# Side-chain swaps in a minibinder against a Clostridiaceae DUF6438 protein

The target was a DUF6438 domain-containing protein from Clostridiaceae, possibly a single domain of it: MSGLIEKADIREITLERTMSYGRFPVYKIIFRNDGTAIYEGKDNVEKIGRYIGEIDKNDFNWLVELINKLNFLDLDDNYSLNESESASVITTVEYDGKRKRVANHAEAGPMELWTIEKVIDGIIFDIYWENEDEVGAE

The starting design was an 84-residue minibinder: QESLKEEFKKLKAAFAVMYNFAKRRFKDNKELIKEFNELLEEFKEVVEEYEDSDDFSPKDIKKLLQLYRFFRGLLEFAESRARR

Here is the predicted structure of the unmutated complex.
């Protein structure tokens, strides 16, 4: 009965880990509600280059449920520390013709943001990735 | 209070997510899984005290947050070693 108040219609979730000091991973991941997953590894990752995969519908729906349960859409747009120049993680959710983008610099964001970032990483780990360069290079 | 109940719900969800992530990532490392399981058991003990009484204080939330931060630290340490 109460399902009418629950979820934004989320079409796409993107996470990007950007360049930083040291040896932190640098990559971008896109998950879409049609099952598309696109990964681009840039630095300090095992997979360099562009990869295409499929996100299981249950995993996508689970991530959507978590985003709603942890109130991601109500977070601030930017979290940063004055003197920390560590990695930045940018998480973007496209829903209902709108876009929510949260930048998390130097892990300054709250626990719910860090948790969502970790779930995305877990899903990346479970996807079978096909190297686009191998296909395209031929 | 309502505010404390909402914070408790978010902590339970966040911890469950971290635990499931850690198990999936390090499933072949029995020693790390044991450590993650021990932290989960400590977390559950605090949660069960709440569920038995349905009465949270700021101290209970603080204890759960400390366990969450401890788990996060262990996970980040394990991830750092895995990349090397």
């Amino acid at each position: 009965m109460s399902g009418l108040i629950e979820k934004a219609d989320i079409r796409e979730i993107t996470l990007e880990r950007t360049m930083s000091y040291g040896r932190f991973p640098v990559y971008k991941i896109i998950f879409r509600n049609d099952g598309t997953a696109i990964y681009e590894g840039k630095d300090n990752v095992e997979k360099i280059g562009r990869y295409i995969g499929e996100i299981d519908k249950n995993d996508f729906n689970w991530l959507v449920e978590l985003i709603n349960k942890l109130n991601f859409l109500d977070l601030d747009d930017n979290y940063s520390l004055n003197e920390s120049e560590s990695a930045s993680v940018i998480t973007t959710v496209e829903y209902d013709g709108k876009r929510k983008r949260v930048a998390n610099h130097a892990e300054a964001g709250p626990m719910e943001l860090w948790t969502i970032e970790k779930v995305i990483d877990g899903i990346i780990f479970d996807i079978y990735w096909e190297n686009e360069d191998e296909v395209g290079a031929e | 209070q309502e505010s404390l109940k909402e914070e408790f719900k978010k902590l339970k969800a966040a911890f469950a997510v971290m635990y499931n992530f850690a198990k999936r990532r390090f499933k072949d490392n029995k020693e790390l899984i044991k450590e993650f399981n021990e932290l989960l058991e400590e977390f559950k003990e605090v949660v069960e005290e709440y569920e038995d009484s349905d009465d949270f204080s700021p101290k209970d939330i603080k204890k759960l947050l400390q366990l969450y931060r401890f788990f996060r630290g262990l996970l980040e340490f394990a991830e750092s070693r895995a990349r090397r």

The site on the target was largely helical. Its helices offered the nonpolar Trp62, Leu66, Leu70, Met111, Trp114, Val119 and Phe125, the small Thr115 and Gly122, and the charged Lys69, Glu112, Lys118, Asp121 and Asp126. Loops added Arg23, Phe24, Pro25, Asn71 and Glu107.

Every structure and binding outcome here came from prediction, and nothing was measured. A script chose the swaps, making each variant from the running best. At first that was the starting design, which could not be placed on the target with confidence.

## Helix 3 and the start of helix 1

The variant p.Glu7Tyr/p.Glu76Trp was predicted to be damaging. It traded an acid on each of binder helices 1 and 3 for an aromatic residue. The binder had no reliable placement before or after, so contacts could not explain the decline.

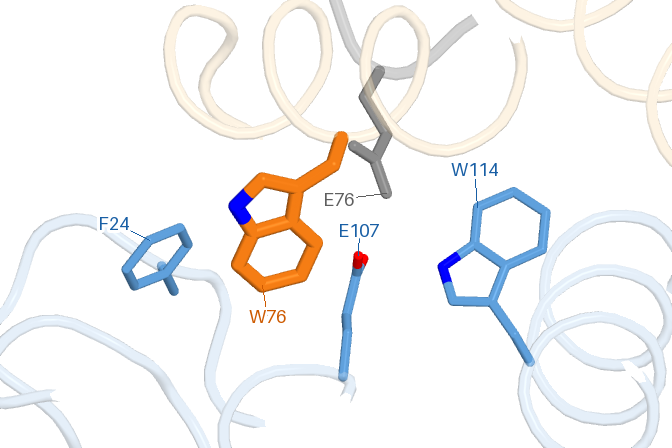
The p.Glu76Trp swap, with the old side chain in gray, the new one in orange, and target Phe24, Glu107 and Trp114 in blue. Only one of the repeated predictions is pictured each time, with dashes for its possible hydrogen bonds; only those that persist from model to model count as bonds in the text.

Predicted affinity was also lower for p.Glu6Thr/p.Arg72Trp. Helix 1 lost a negative charge and helix 3 exchanged a positive one for a large ring, but the binding mode remained uncertain.

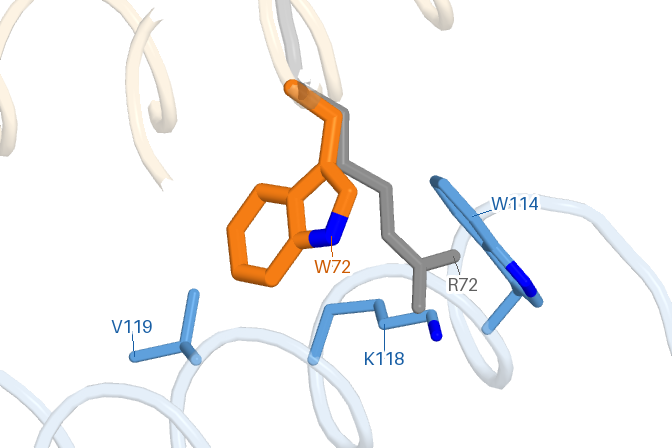
The p.Arg72Trp swap near target Trp114, Lys118 and Val119, with the old binder laid onto the new pose.

On its own, p.Arg72Tyr was predicted to be damaging. This second aromatic residue at binder position 72 also left the complex ill defined, with no dependable contacts to interpret. The starting design remained the running best.

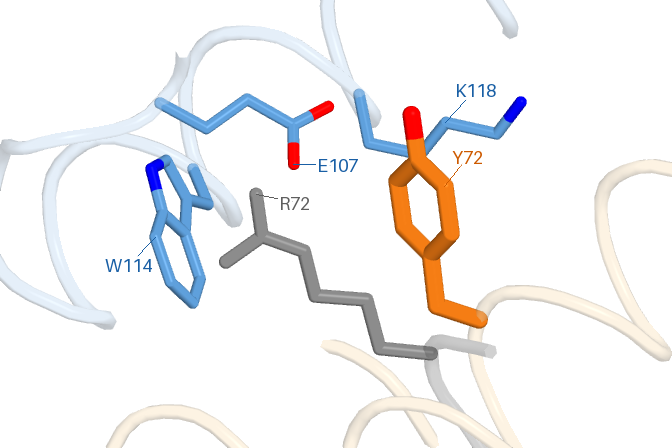
The p.Arg72Tyr swap with target Glu107, Trp114 and Lys118.

## The middle of helix 1 and its neighbours on helix 3

The pair p.Ala13Leu/p.Met18Leu was predicted to be strongly advantageous. The binder now took up a well-defined position, with its Leu13 against target Leu66, Lys69 and Leu70, and its Leu18 against target Trp114 and Lys118. Leucine offers more nonpolar surface than alanine and is less flexible than methionine, which plausibly suited these hydrophobic residues and the hydrocarbon stems of the lysines. Neither swap was tested alone, and both were carried forward in the new running best.

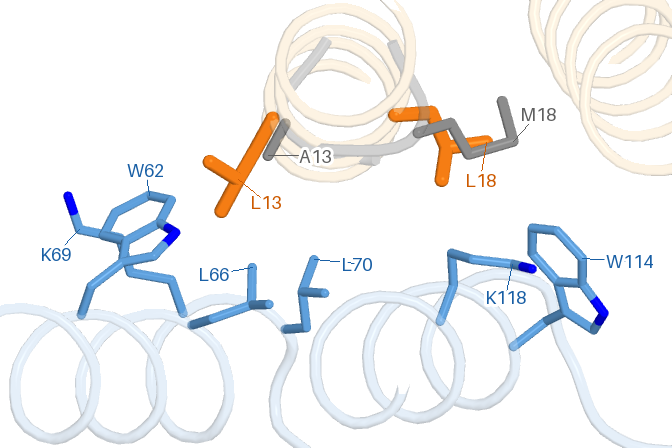
The p.Ala13Leu/p.Met18Leu swaps among target Trp62, Leu66, Lys69, Leu70, Trp114 and Lys118.

With p.Arg24Met/p.Tyr68Asn, predicted affinity was far lower. Binder Arg24 had formed a salt bridge with target Asp126, while binder Tyr68 had rested on target Met111 and hydrogen-bonded to its backbone and to Thr115. Methionine lacks the charge and asparagine the reach to reproduce these contacts, and either loss might explain why the binder's placement became uncertain.

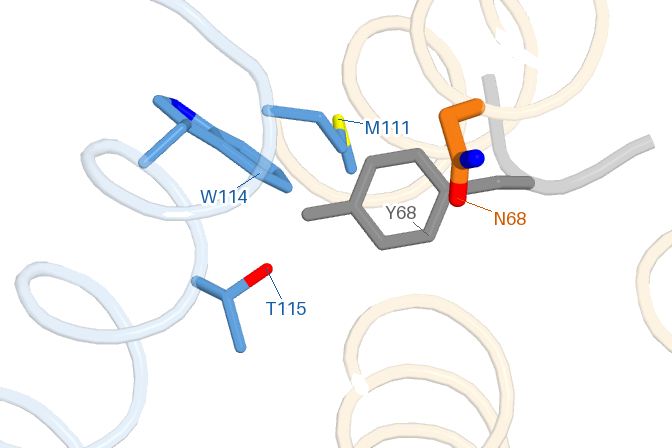
The p.Tyr68Asn swap beside target Met111, Trp114 and Thr115.

The single swap p.Val17Ile was predicted to be severely damaging. Both residues touched target Trp62, Leu66 and Thr115, so the contact partners did not explain the drop. One possibility was that valine already filled the available space and the extra carbon crowded it.

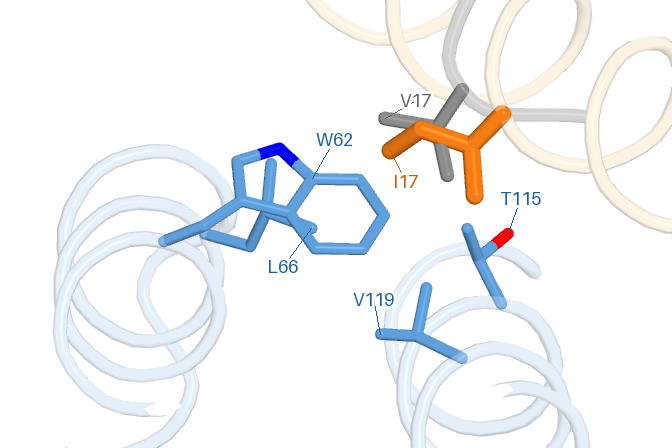
The p.Val17Ile swap facing target Trp62, Leu66, Thr115 and Val119.

Predicted affinity fell sharply for p.Leu13Met/p.Tyr68Ser. Binder Met13 kept leucine's partners, target Leu66, Lys69 and Leu70. Binder Ser68 still touched target Met111 but lost tyrosine's hydrogen bonds to the Met111 backbone and Thr115, and binder Ala14 also lost contact with Met111. The missing hydrogen bonds were a plausible cause, although a cost from the methionine could not be excluded.

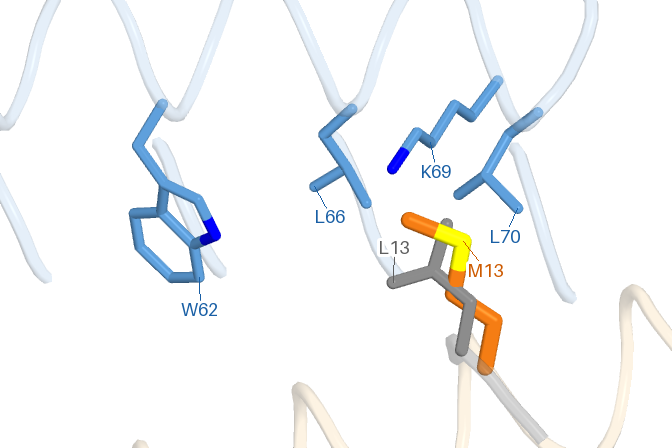
The p.Leu13Met swap with target Trp62, Leu66, Lys69 and Leu70.

The variant p.Arg24Ile/p.Arg72Glu was predicted to be very damaging. In the running best, binder Arg24 paired with target Asp126, and binder Arg72 paired with target Glu107 while lying against Trp114. The variant had no trustworthy docked position. Removing both positive charges and putting an acid near Glu107 probably spoiled the charge match.

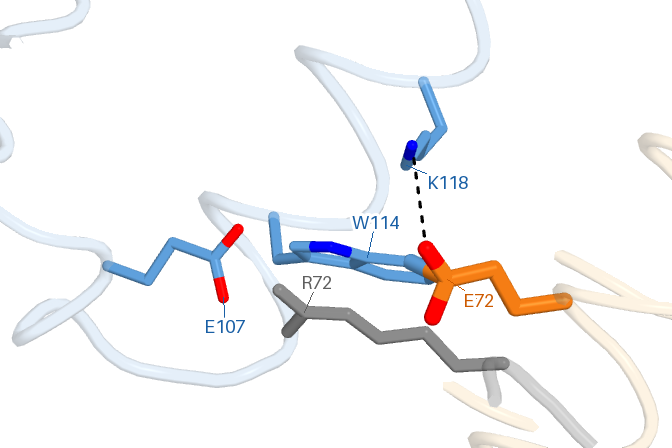
The p.Arg72Glu swap near target Glu107, Trp114 and Lys118.

## Along helix 1, from target Met111 to Asp126

For p.Leu11Phe/p.Arg25Tyr, predicted affinity was much lower. Binder Phe11 kept leucine's contact with target Met111, but binder Leu65 lost its own, suggesting that the ring disturbed the packing around that methionine. Binder position 25 meanwhile shifted from target Phe125 to Asp126. Either change could have carried the cost.

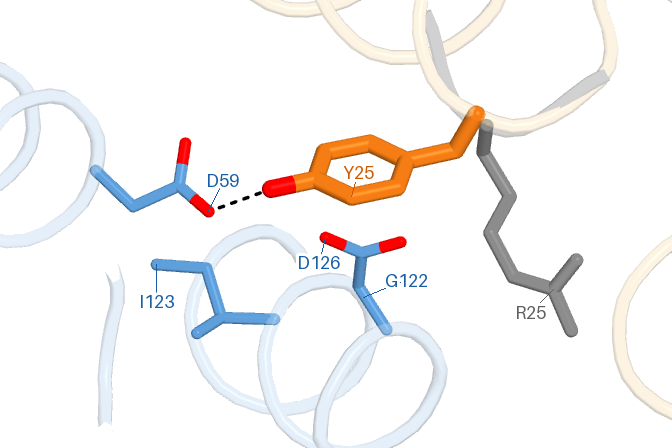
The p.Arg25Tyr swap with target Asp59, Gly122, Ile123 and Asp126, the old binder superimposed on the new pose.

The combination p.Glu6Asn/p.Arg25His was predicted to be damaging. Binder Glu6 had only grazed target Lys69 and Asn71, and asparagine grazed just the latter. Binder His25 kept arginine's contact with target Phe125 and added packing and a hydrogen bond to Asp126. These apparent gains left the decline unexplained.

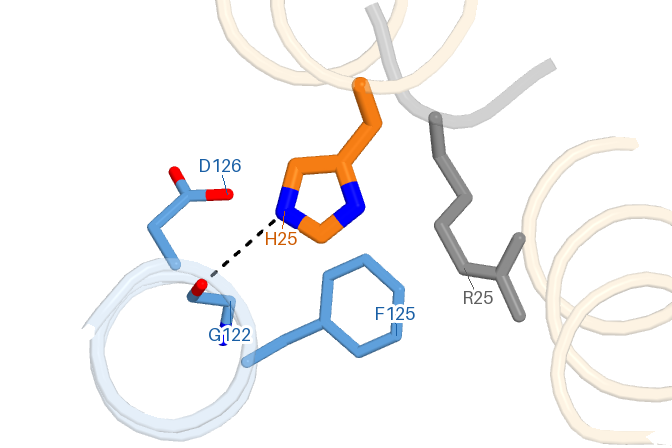
The p.Arg25His swap beside target Gly122, Phe125 and Asp126.

A large fall in predicted affinity followed p.Leu11Tyr/p.Phe21Tyr. Binder Tyr11 still met target Met111, while binder Tyr21 kept target Gly122 but lost Lys118. Elsewhere, binder Tyr68 gained target Trp114, and binder Glu7 no longer sat near the like-charged target Glu112, yet these changes did not compensate. As in the Phe11 variant, binder Leu65 came away from Met111, hinting that rings fitted poorly at position 11, though neither was tested alone.

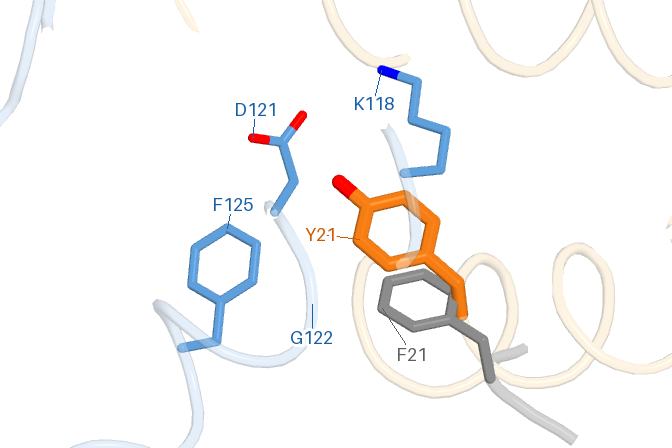
The p.Phe21Tyr swap with target Lys118, Asp121, Gly122 and Phe125.

## The target helix from Met111 to Lys118, and the rim at Asn71

The swap p.Leu18Glu was predicted to be highly damaging. Binder Leu18 had lain against target Trp114 and Lys118, and with glutamate there the complex could no longer be modelled confidently. An acid could in principle pair with the lysine, but the cost of burying a charge beside the tryptophan probably dominated.

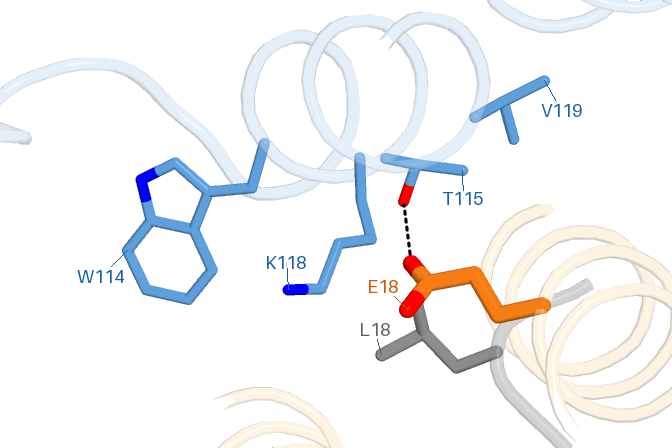
The p.Leu18Glu swap facing target Trp114, Thr115, Lys118 and Val119.

Predicted affinity was lower with p.Tyr68Phe/p.Glu76Met. Binder Phe68 stayed on target Met111 but, lacking a hydroxyl, gave up the hydrogen bonds to that residue's backbone and to Thr115. Binder Met76 kept contact with target Trp114 and removed an acid from beside Glu107. Binder Phe21 also lost target Gly122, and binder Leu65 lost Met111. Together, the losses seemed to outweigh any relief of repulsion.

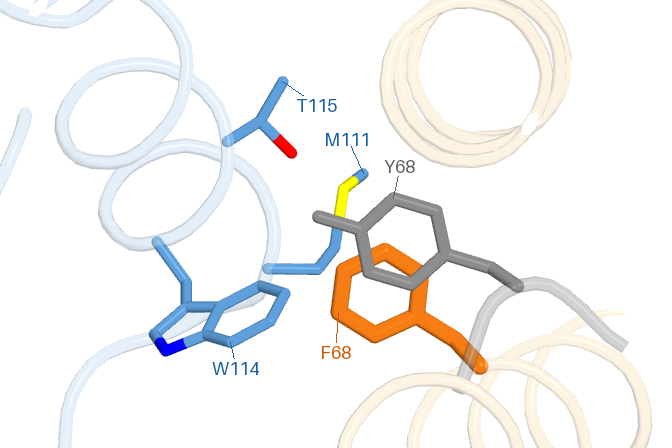
The p.Tyr68Phe swap with target Met111, Trp114 and Thr115.

The variant p.Lys10Gln/p.Leu18His was predicted to be severely damaging. Binder Lys10 had lain along target Leu70 and Glu112, forming a salt bridge with the latter that neutral glutamine could not make. Histidine also brought a polar ring to the position facing target Trp114 and Lys118. The binder lost its defined placement, and either swap could have been responsible.

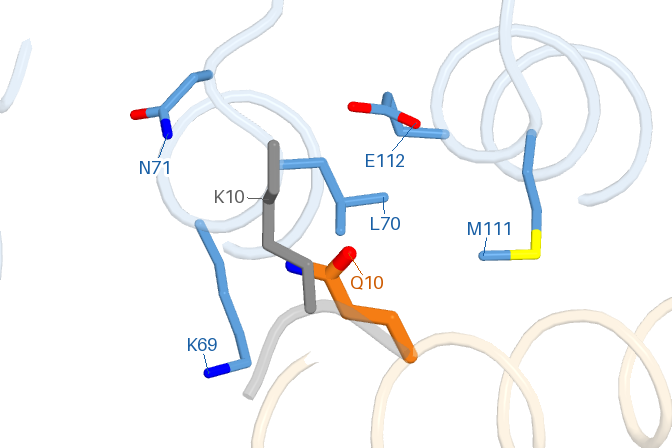
The p.Lys10Gln swap near target Lys69, Leu70, Asn71, Met111 and Glu112.

The swap p.Glu6Ser was predicted to be tolerated, with essentially no change. Binder Glu6 had only brushed target Lys69 and Asn71, and serine made no consistent contact, as expected of a rim position that contributed little. The running best kept its glutamate.

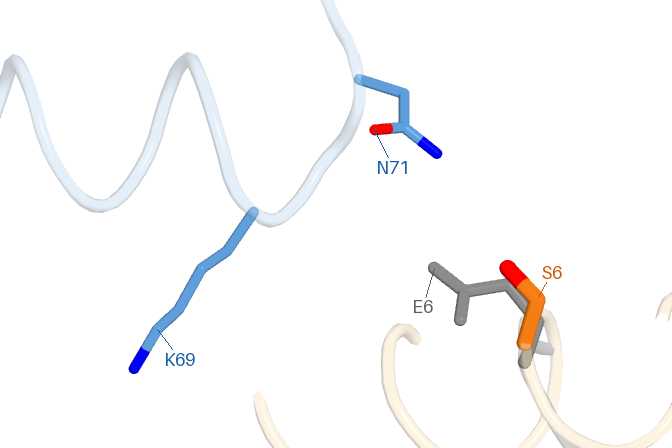
The p.Glu6Ser swap beside target Lys69 and Asn71.

## Around target Trp114

Predicted affinity was higher for p.Leu75Ile. On binder helix 3, leucine had touched target Lys118, whereas isoleucine lay against Trp114. Branching closer to the backbone may have presented a better surface to the indole ring, enough to offset the loss of contact between binder Leu65 and target Met111. The swap joined Leu13 and Leu18 in the running best.

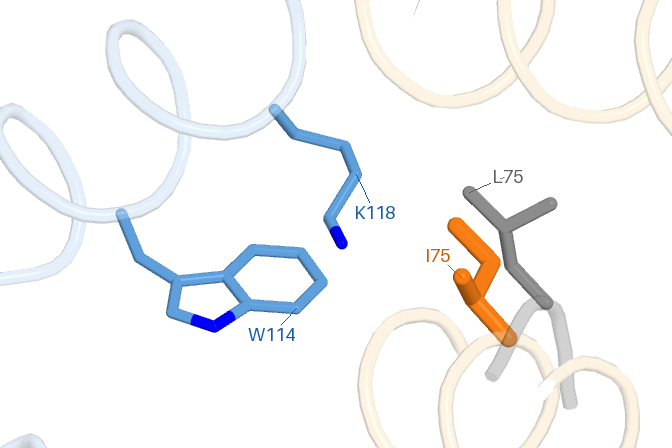
The p.Leu75Ile swap with target Trp114 and Lys118.

The pair p.Leu18Phe/p.Phe21Trp was predicted to be strongly damaging. In the running best, binder Leu18 met target Trp114, Thr115 and Lys118, and binder Phe21 met Lys118 and Gly122. With both enlarged, no reliable binding mode emerged. The added bulk on successive helical turns may have held the binder away from the target helix.

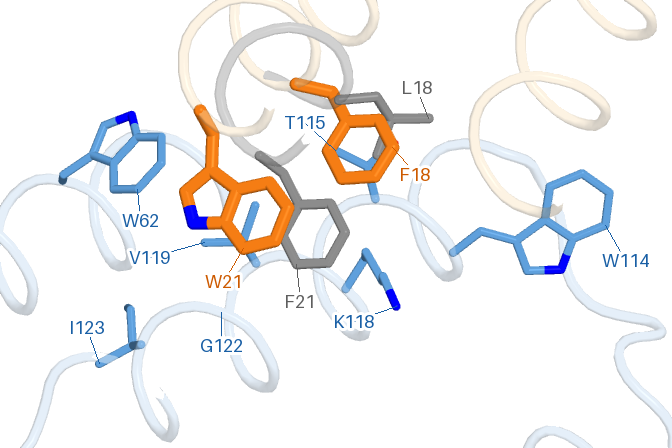
The p.Leu18Phe/p.Phe21Trp swaps among target Trp62, Trp114, Thr115, Lys118, Val119, Gly122 and Ile123.

The variant p.Leu18Val/p.Glu76His was predicted to be advantageous. Binder Val18 kept target Trp114 and Thr115 while releasing Lys118. Binder Glu76 had sat near the like charge of target Glu107; histidine instead touched and hydrogen-bonded to that acid, and retained the contact with Trp114. Binder Tyr68 now reached Trp114 as well. Replacing a repulsion with a hydrogen bond was a likely benefit, and the smaller valine may have eased packing, but their contributions could not be separated. Both were carried forward.

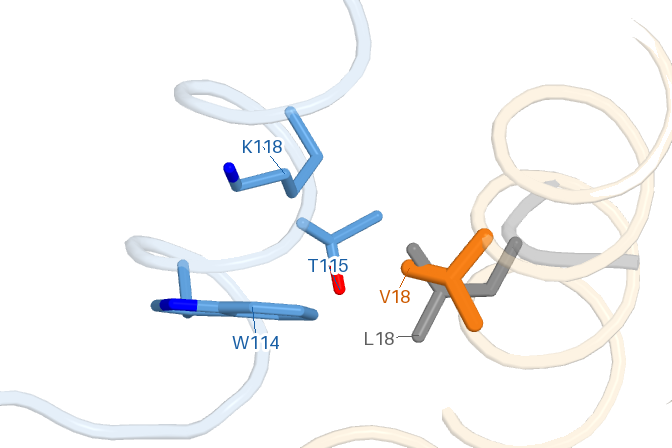
The p.Leu18Val swap facing target Trp114, Thr115 and Lys118.

## The whole interface

The overall best design was p.Ala13Leu/p.Met18Val/p.Leu75Ile/p.Glu76His, with a confidently modelled interface and far higher predicted affinity than the start.

Its sequence was: QESLKEEFKKLKLAFAVVYNFAKRRFKDNKELIKEFNELLEEFKEVVEEYEDSDDFSPKDIKKLLQLYRFFRGLIHFAESRARR

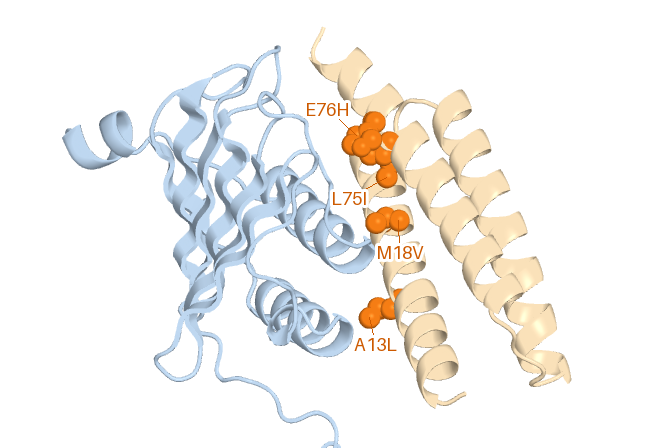
The final complex, with the target in pale blue, the binder in pale orange, and side chains that differ from the start as orange spheres.

The predictions favored a closely sized aliphatic core on binder helix 1. Leu13 covered target Trp62, Leu66, Lys69 and Leu70, while binder Ala14, Val17 and Val18 gathered around target Thr115. On either side, binder Leu11 met target Met111, and binder Phe21 lay over target Lys118, Asp121 and Gly122.

On helix 3, they favored tyrosine at position 68, with a ring for packing and a hydroxyl for target Thr115 and the Met111 backbone. Binder Arg72, Ile75 and His76 joined it around target Trp114, with the histidine also hydrogen-bonding to Glu107. Binder Leu65 touched Met111 again in the final model, although that contact had appeared dispensable.

At the edges, the favored design matched charges: binder Lys10 with target Glu112, binder Arg24 with target Asp126, and binder Glu79 with target Lys118, despite the nearby Asp121. Binder Arg25 rested on target Phe125, and binder Arg83 reached target Pro25 and the Arg23 backbone. Positions 14, 65, 79 and 83 were never varied, so their roles rested on modelled contacts alone.

Within this interface, the predictions argued most directly against isoleucine at binder position 17 and an acid at 18. Paired swaps suggested, less certainly, avoiding rings at 11 and 18, larger rings at 21, loss of the tyrosine at 68, and replacement of the basic residues at 10, 24, 25 and 72. Overall, they favored compact nonpolar side chains at the centre, bordered by polar groups that complemented the target's acids.